Q: What surface does this nanobody cover on its target, a bacterial RidA family protein?

A: A mostly helical patch, where leucines and aromatic side chains lie among charged residues, many of them acidic. The structures are computed, and every effect on binding is a judgment drawn from a model's rating of the interface, with nothing measured.

Q: The target sequence is: MKIINTNQAPAAIGPYSQGIATNGLIFFSGQIALTAEGDFLDESLETQALQVFKNIDALLSEAGVCKTNIVKATVWLEDLANFVEFNELYATWLNGHKPARSCVQAKLPKGAKVEVEVIVKV

The starting binder, numbered sequentially rather than by an antibody scheme, is: QVQLVESGGGLVQVGGSLRLSCVVSGSVENLYIMGWYRQAPGKRREMVADIFMLGSTKYAGSVKGRFTISRDNAKKTSYLQMNNVKPEDTGVYYCRLLYYDKYWGQGTQVTVSS

The two are predicted to dock like this:
Amino acid sequence: MKIINTNQAPAAIGPYSQGIATNGLIFFSGQIALTAEGDFLDESLETQALQVFKNIDALLSEAGVCKTNIVKATVWLEDLANFVEFNELYATWLNGHKPARSCVQAKLPKGAKVEVEVIVKV
Amino acid sequence: QVQLVESGGGLVQVGGSLRLSCVVSGSVENLYIMGWYRQAPGKRREMVADIFMLGSTKYAGSVKGRFTISRDNAKKTSYLQMNNVKPEDTGVYYCRLLYYDKYWGQGTQVTVSS
Repeated sequence: MKIINTNQAPAAIGPYSQGIATNGLIFFSGQIALTAEGDFLDESLETQALQVFKNIDALLSEAGVCKTNIVKATVWLEDLANFVEFNELYATWLNGHKPARSCVQAKLPKGAKVEVEVIVKV
Repeated sequence: QVQLVESGGGLVQVGGSLRLSCVVSGSVENLYIMGWYRQAPGKRREMVADIFMLGSTKYAGSVKGRFTISRDNAKKTSYLQMNNVKPEDTGVYYCRLLYYDKYWGQGTQVTVSS
């Protein structure tokens, strides 16, 4: 079991790791719109989603994997009215790659509008 | 060094038409959202229209049915077609790009006269 950690993504603010690699899979923590410096972007869904993607990109880079290695994404939206808009940004981010996905509504930490968790294959 | 350059502003008669263009230059890969915002004298800058890279659009209620946003991804260009303009459409129109940060053009003046 290997711990994934980078200062290019938000530091853990609780009892969790940014990522855990085991048996050819990497399990990353869910990402909300925190910057690498620890600031929460209390802004629009669009701004928050792009920061979430930036954080995930940093985690993938640290682990030496690409977006095409993502096999599962879990998406939590504070308001499902944002589903179509989120999908546009998400599809653009993944550039044609389509992992398995769950997307549900939930109340999120810090009042975040979106949280995304990914699992990758090595 | 991302730069946004607007063109097409000017004087237009009430009920007339005008087309604004914005070209993005520099090293950006995904132009997630291109948009147009405007600022009338003494007012806050407000959204006019946004267009997502995959083609979905959003409009301010005050311009729906009169303005059309479009984009040419190969040319990194967005367009705002302004039809049936009204005096309240007068203002400085700013091109905006949302990438990971917000980028703005310098603005182009649109003046609607009777």

Each trial makes one swap in the parent, the best design so far. What does I33G do?

A: The binder's Ile33, in CDR1, rests against the target's Glu46 and Leu89. With glycine, predicted binding is much weaker. No reliable pose emerges, probably because removing the side chain leaves a hollow over Leu89.

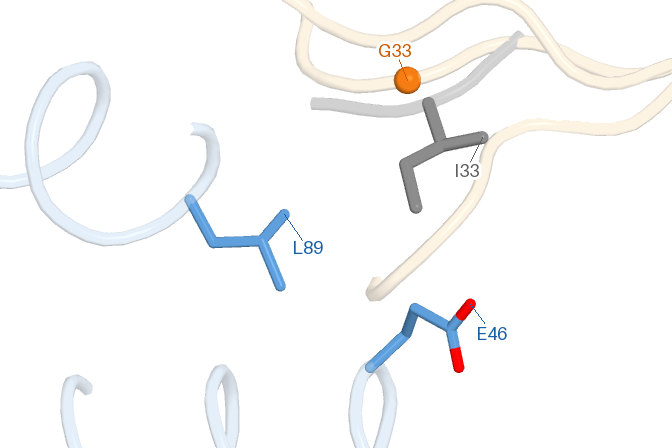
I33G laid onto the parent's pose, with the old side chain gray, the new residue orange and the target's Glu46 and Leu89 blue. The close-ups each come from a single predicted structure, whose polar contacts are dashed; the text counts only contacts that most of the models share.

Q: What about M53R, in CDR2?

A: Met53 packs against the target's Thr92. The swap comes out ahead in the prediction and becomes the parent. Arginine keeps that contact, while the binder's Asn30 leaves Thr92 and its Leu54 leaves the target's Ala91. These contacts don't explain the gain.

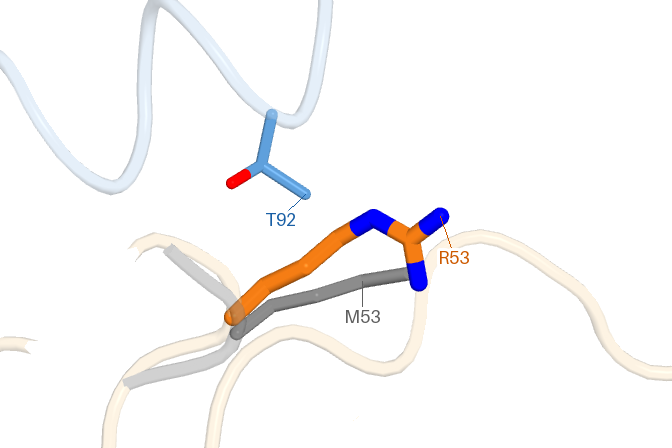
M53R beside the target's Thr92.

Q: And Y100R, in CDR3?

A: Tyr100 lies on the target's Leu50, Phe53 and Lys54 and hydrogen-bonds to Asp57. Arginine is predicted to be very damaging. The model finds no convincing placement, suggesting that a flexible, charged chain cannot replace the flat ring.

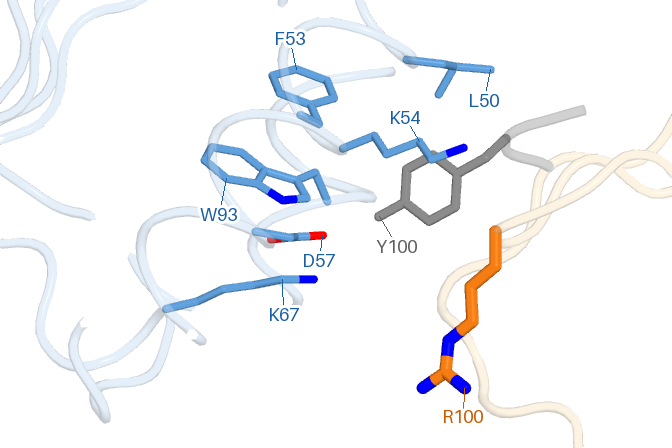
Y100R with the target's Leu50, Phe53, Lys54, Asp57, Lys67 and Trp93.

Q: How does L54I fare?

A: Leu54, in CDR2, leans on the target's Glu88. Isoleucine is expected to reduce affinity sharply. The pose becomes uncertain; the two residues are equal in size, so branching nearer the backbone may be what disturbs the loop.

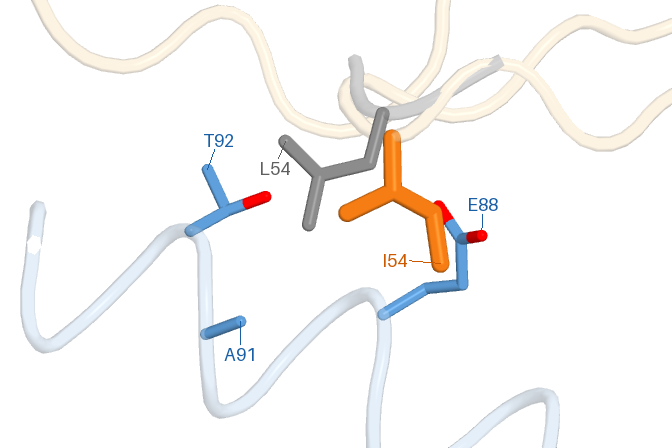
L54I laid onto the parent's pose, near the target's Glu88, Ala91 and Thr92.

Q: What happens with Y99N?

A: Tyr99, in CDR3, only grazes the target's Leu50. Predicted binding is much stronger with asparagine, and this design takes over as parent. Asn99 is just as peripheral, but the binder's Tyr100 now also packs against the target's Asp57, and its Asn30 returns to the target's Thr92. The benefit may be indirect, through how the loop sits.

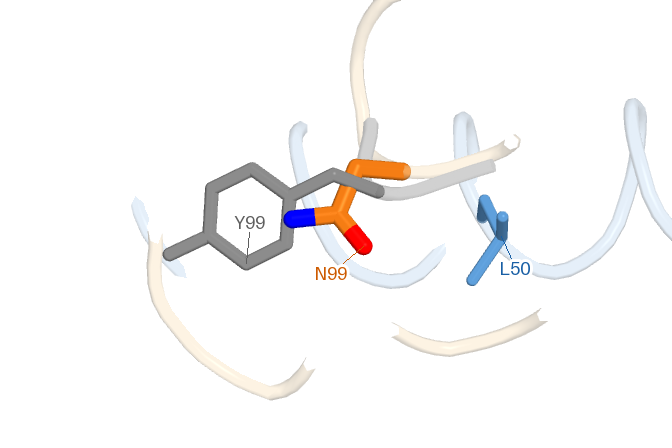
Y99N beside the target's Leu50.

Q: What does Y100R do in this parent?

A: Tyr100 now covers the target's Leu50, Phe53, Lys54 and Asp57, keeping its hydrogen bond. The variant is a far poorer predicted binder. Arginine forms a salt bridge with Asp57, but gives up the ring's packing and approaches the target's like-charged Lys67. One ion pair apparently cannot repay those costs.

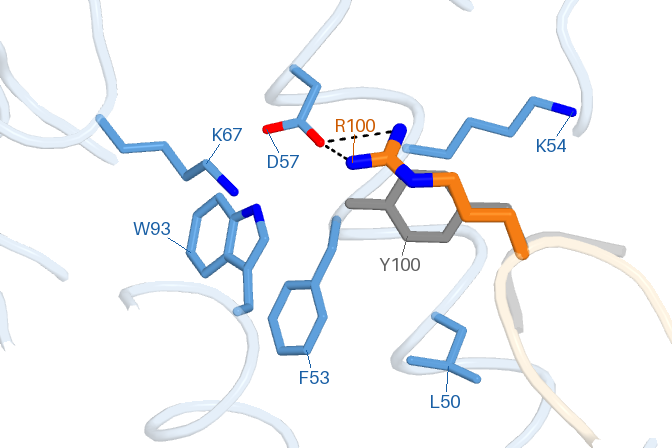
Y100R among the target's Leu50, Phe53, Lys54, Asp57, Lys67 and Trp93.

Q: And N99V?

A: Asn99 just brushes the target's Leu50. Valine comes out far behind in the prediction. It brushes Leu50 too, and the binder's Leu54 gains a backbone hydrogen bond to the target's Glu88, so contacts don't account for the drop. Asparagine may allow a loop shape that valine disfavors.

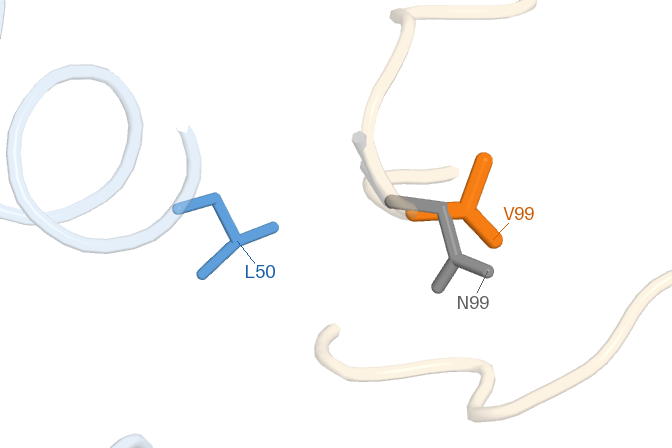
N99V next to the target's Leu50.

Q: What about F52L?

A: Phe52, in CDR2, spans the target's Glu46, Glu85, Glu88 and Leu89. The swap is expected to reduce affinity greatly. Leucine reaches only Glu88 and Leu89, and the binder's Ser56 stops packing on Glu88. The broad ring likely fills a space that leucine cannot.

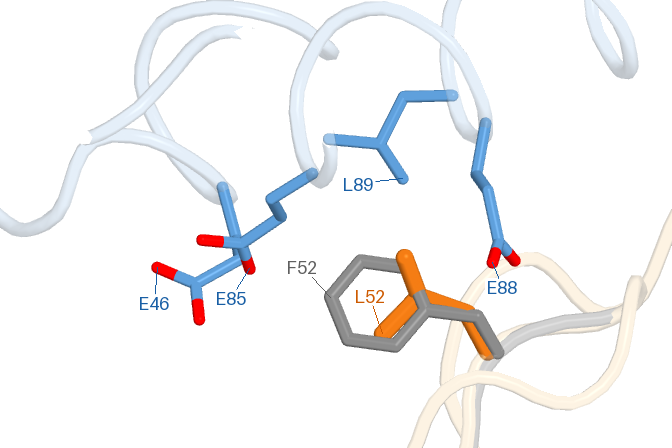
F52L with the target's Glu46, Glu85, Glu88 and Leu89.

Q: How does D101P turn out?

A: Asp101, in CDR3, has only a glancing contact with the target's Lys54. Proline makes predicted binding much weaker. It has no stable contact itself, and although the binder's Tyr32 gains the target's Phe53, Tyr100 loses both Phe53 and Asp57. Proline's constrained backbone probably pulls its neighbor out of place.

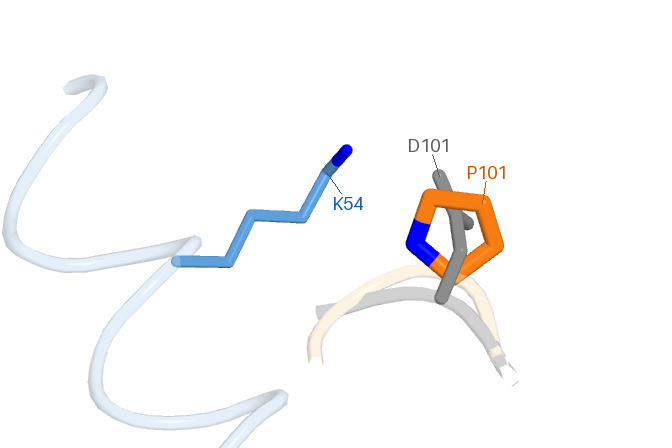
D101P near the target's Lys54.

Q: And F52P?

A: Phe52 again starts against the target's Glu46, Glu85, Glu88 and Leu89. Proline gives a poorer predicted binder. It makes no lasting contact, the binder's Tyr32 leaves Leu89, and its Ser56 leaves Glu88. The binder's Leu54 does reach the target's Ala91, and its Asp101 pairs with the target's Lys54, but these seem insufficient to replace the ring.

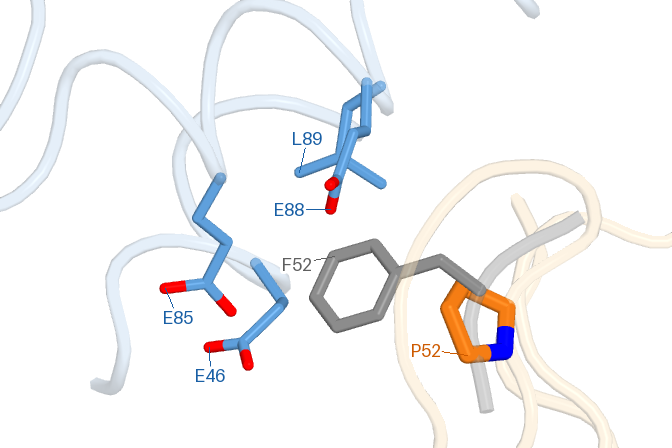
F52P with the target's Glu46, Glu85, Glu88 and Leu89.

Q: What does I33S do?

A: Ile33 sits on the target's Glu46 and Leu89. Serine is predicted to be severely damaging. As with glycine, no dependable pose results, which suggests that this spot needs nonpolar bulk.

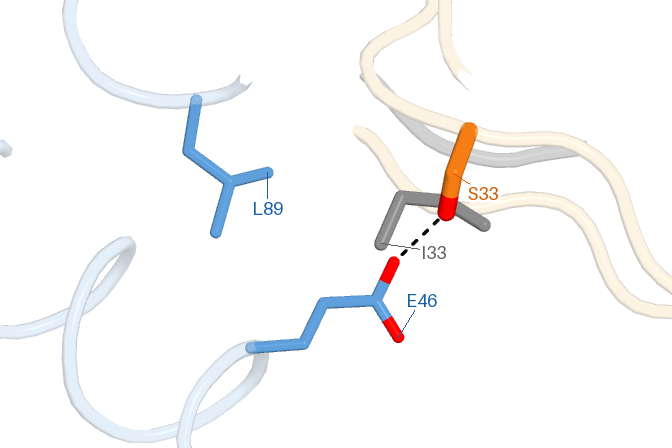
I33S by the target's Glu46 and Leu89.

Q: What about L98P?

A: Leu98, in CDR3, packs against the target's Glu46 and Leu50. In the prediction, proline falls far behind. The binder cannot be placed with confidence; lost hydrophobic packing, a distorted backbone or both could be responsible.

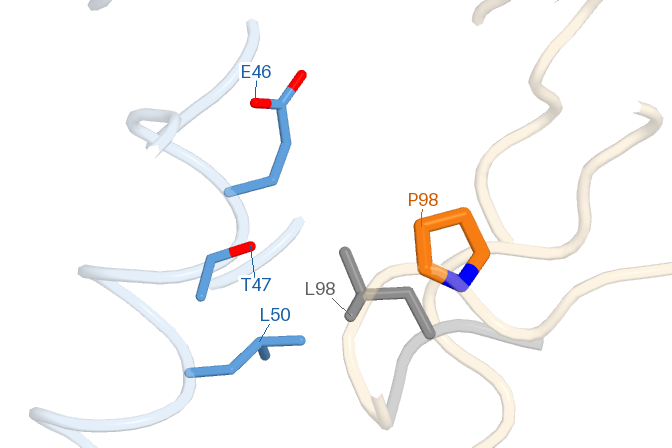
L98P laid onto the parent's pose, near the target's Glu46, Thr47 and Leu50.

Q: How does N99R fare?

A: Asn99 skims the target's Leu50. Predicted binding is far weaker with arginine. It skims Leu50 as well, and the binder's Leu54 gains a backbone hydrogen bond to the target's Glu88. However, the binder's Tyr100 stops packing on the target's Phe53 and Asp57, and its Asn30 leaves Thr92. Position 99 again seems to act through the residues around it.

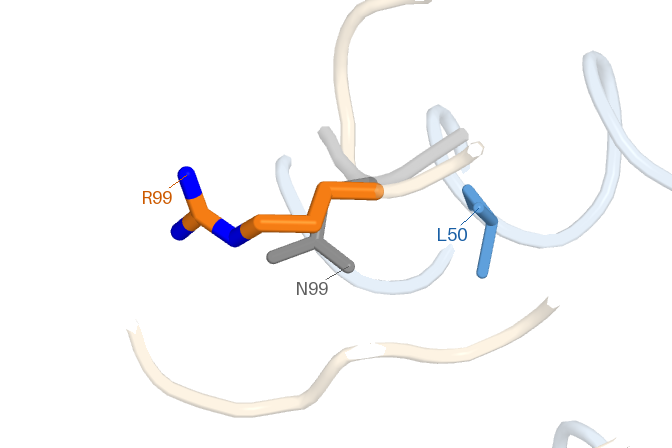
N99R beside the target's Leu50.

Q: And Y100D?

A: Tyr100 packs across the target's Leu50, Phe53, Lys54 and Asp57, and hydrogen-bonds to the last. A large reduction in affinity is expected from aspartate. It scarcely reaches Lys54 and keeps none of the other contacts, so it is probably too short, and its charge ill suited to a spot near Asp57.

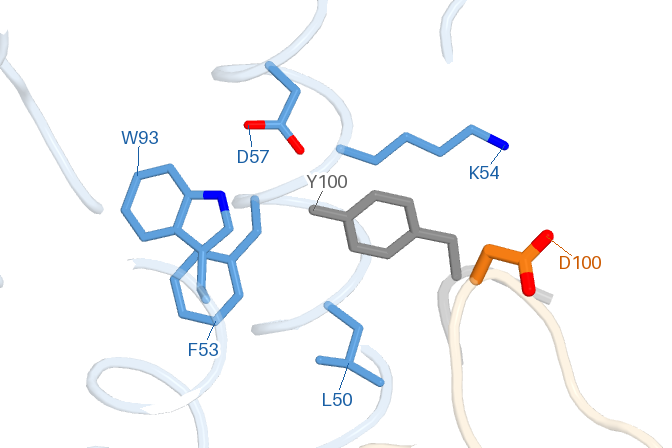
Y100D with the target's Leu50, Phe53, Lys54, Asp57 and Trp93.

Q: What happens with R53T?

A: Arg53 rests on the target's Thr92. Threonine comes out behind in the prediction. It keeps the packing and adds a hydrogen bond to Thr92, while the binder's Leu54 gains a backbone hydrogen bond to the target's Glu88 and its Ser56 loses packing there. Arginine's edge over both threonine and methionine might reflect its positive charge near an acidic surface, though it shows no salt bridge.

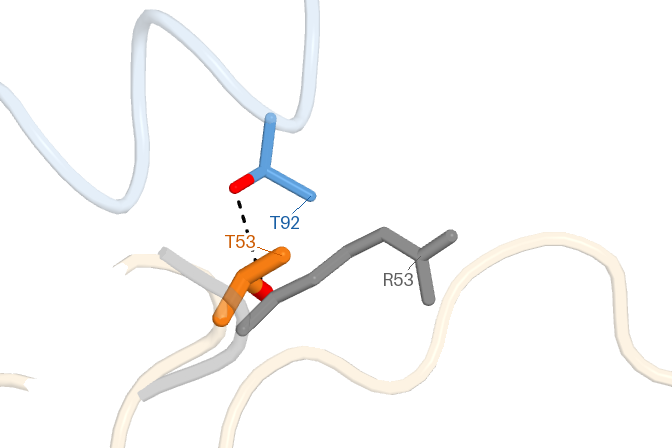
R53T against the target's Thr92.

Q: What about S56H?

A: Ser56, in CDR2, touches and hydrogen-bonds to the target's Glu88. Histidine is expected to enhance affinity, and it is carried forward. It packs on the target's Val84, Glu85 and Glu88 and hydrogen-bonds to Glu85. The binder's Leu54 gains a backbone hydrogen bond to Glu88, while its Lys58 loses the salt bridge to Glu85. The ring's wider coverage plausibly outweighs that loss.

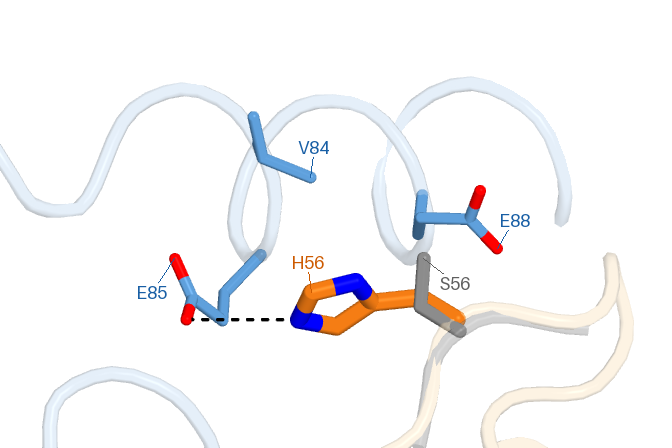
S56H with the target's Val84, Glu85 and Glu88.

Q: Which design is best overall?

A: The one combining M53R, Y99N and S56H. It is a far better predicted binder than the start, with a confidently modelled interface. Its sequence is: QVQLVESGGGLVQVGGSLRLSCVVSGSVENLYIMGWYRQAPGKRREMVADIFRLGHTKYAGSVKGRFTISRDNAKKTSYLQMNNVKPEDTGVYYCRLLNYDKYWGQGTQVTVSS

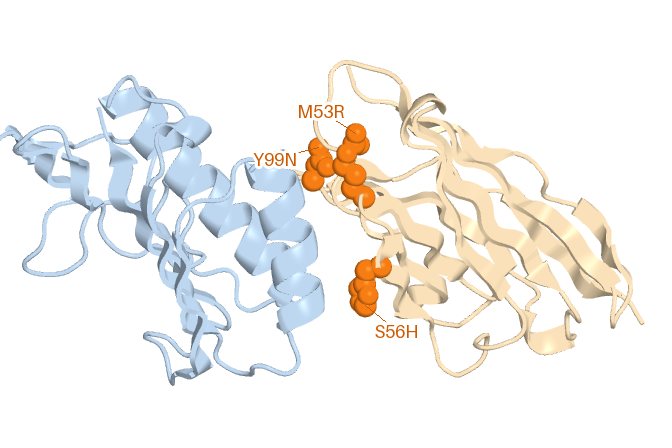
The final complex, with the target pale blue, the binder pale orange and the side chains that differ from the start as orange spheres.

Q: What does this target want from a binder?

A: The predictions favor bulky nonpolar side chains over the target's two leucines: the binder's Ile33 and Phe52 on Leu89, and its Leu98 and Tyr100 on Leu50. Tyrosine suits position 100 because it can both pack and hydrogen-bond to the target's Asp57. The binder's Tyr32 bridges both leucines, and its Lys58 and Lys102 pair with the target's Glu46 and Glu43, though no swap tests these three.

Around that core, the predictions favor the binder's Arg53 by the target's Thr92, leucine over isoleucine at binder position 54, and histidine at 56 against the target's Val84, Glu85 and Glu88. At binder position 99 they prefer asparagine to tyrosine, valine or arginine, despite its minimal contact.

They argue against shrinking the binder's residues 33 and 52, putting either charge at 100, and placing proline at 52, 98 or 101. An added hydrogen bond or salt bridge does not ensure stronger predicted binding, especially when packing is lost in exchange.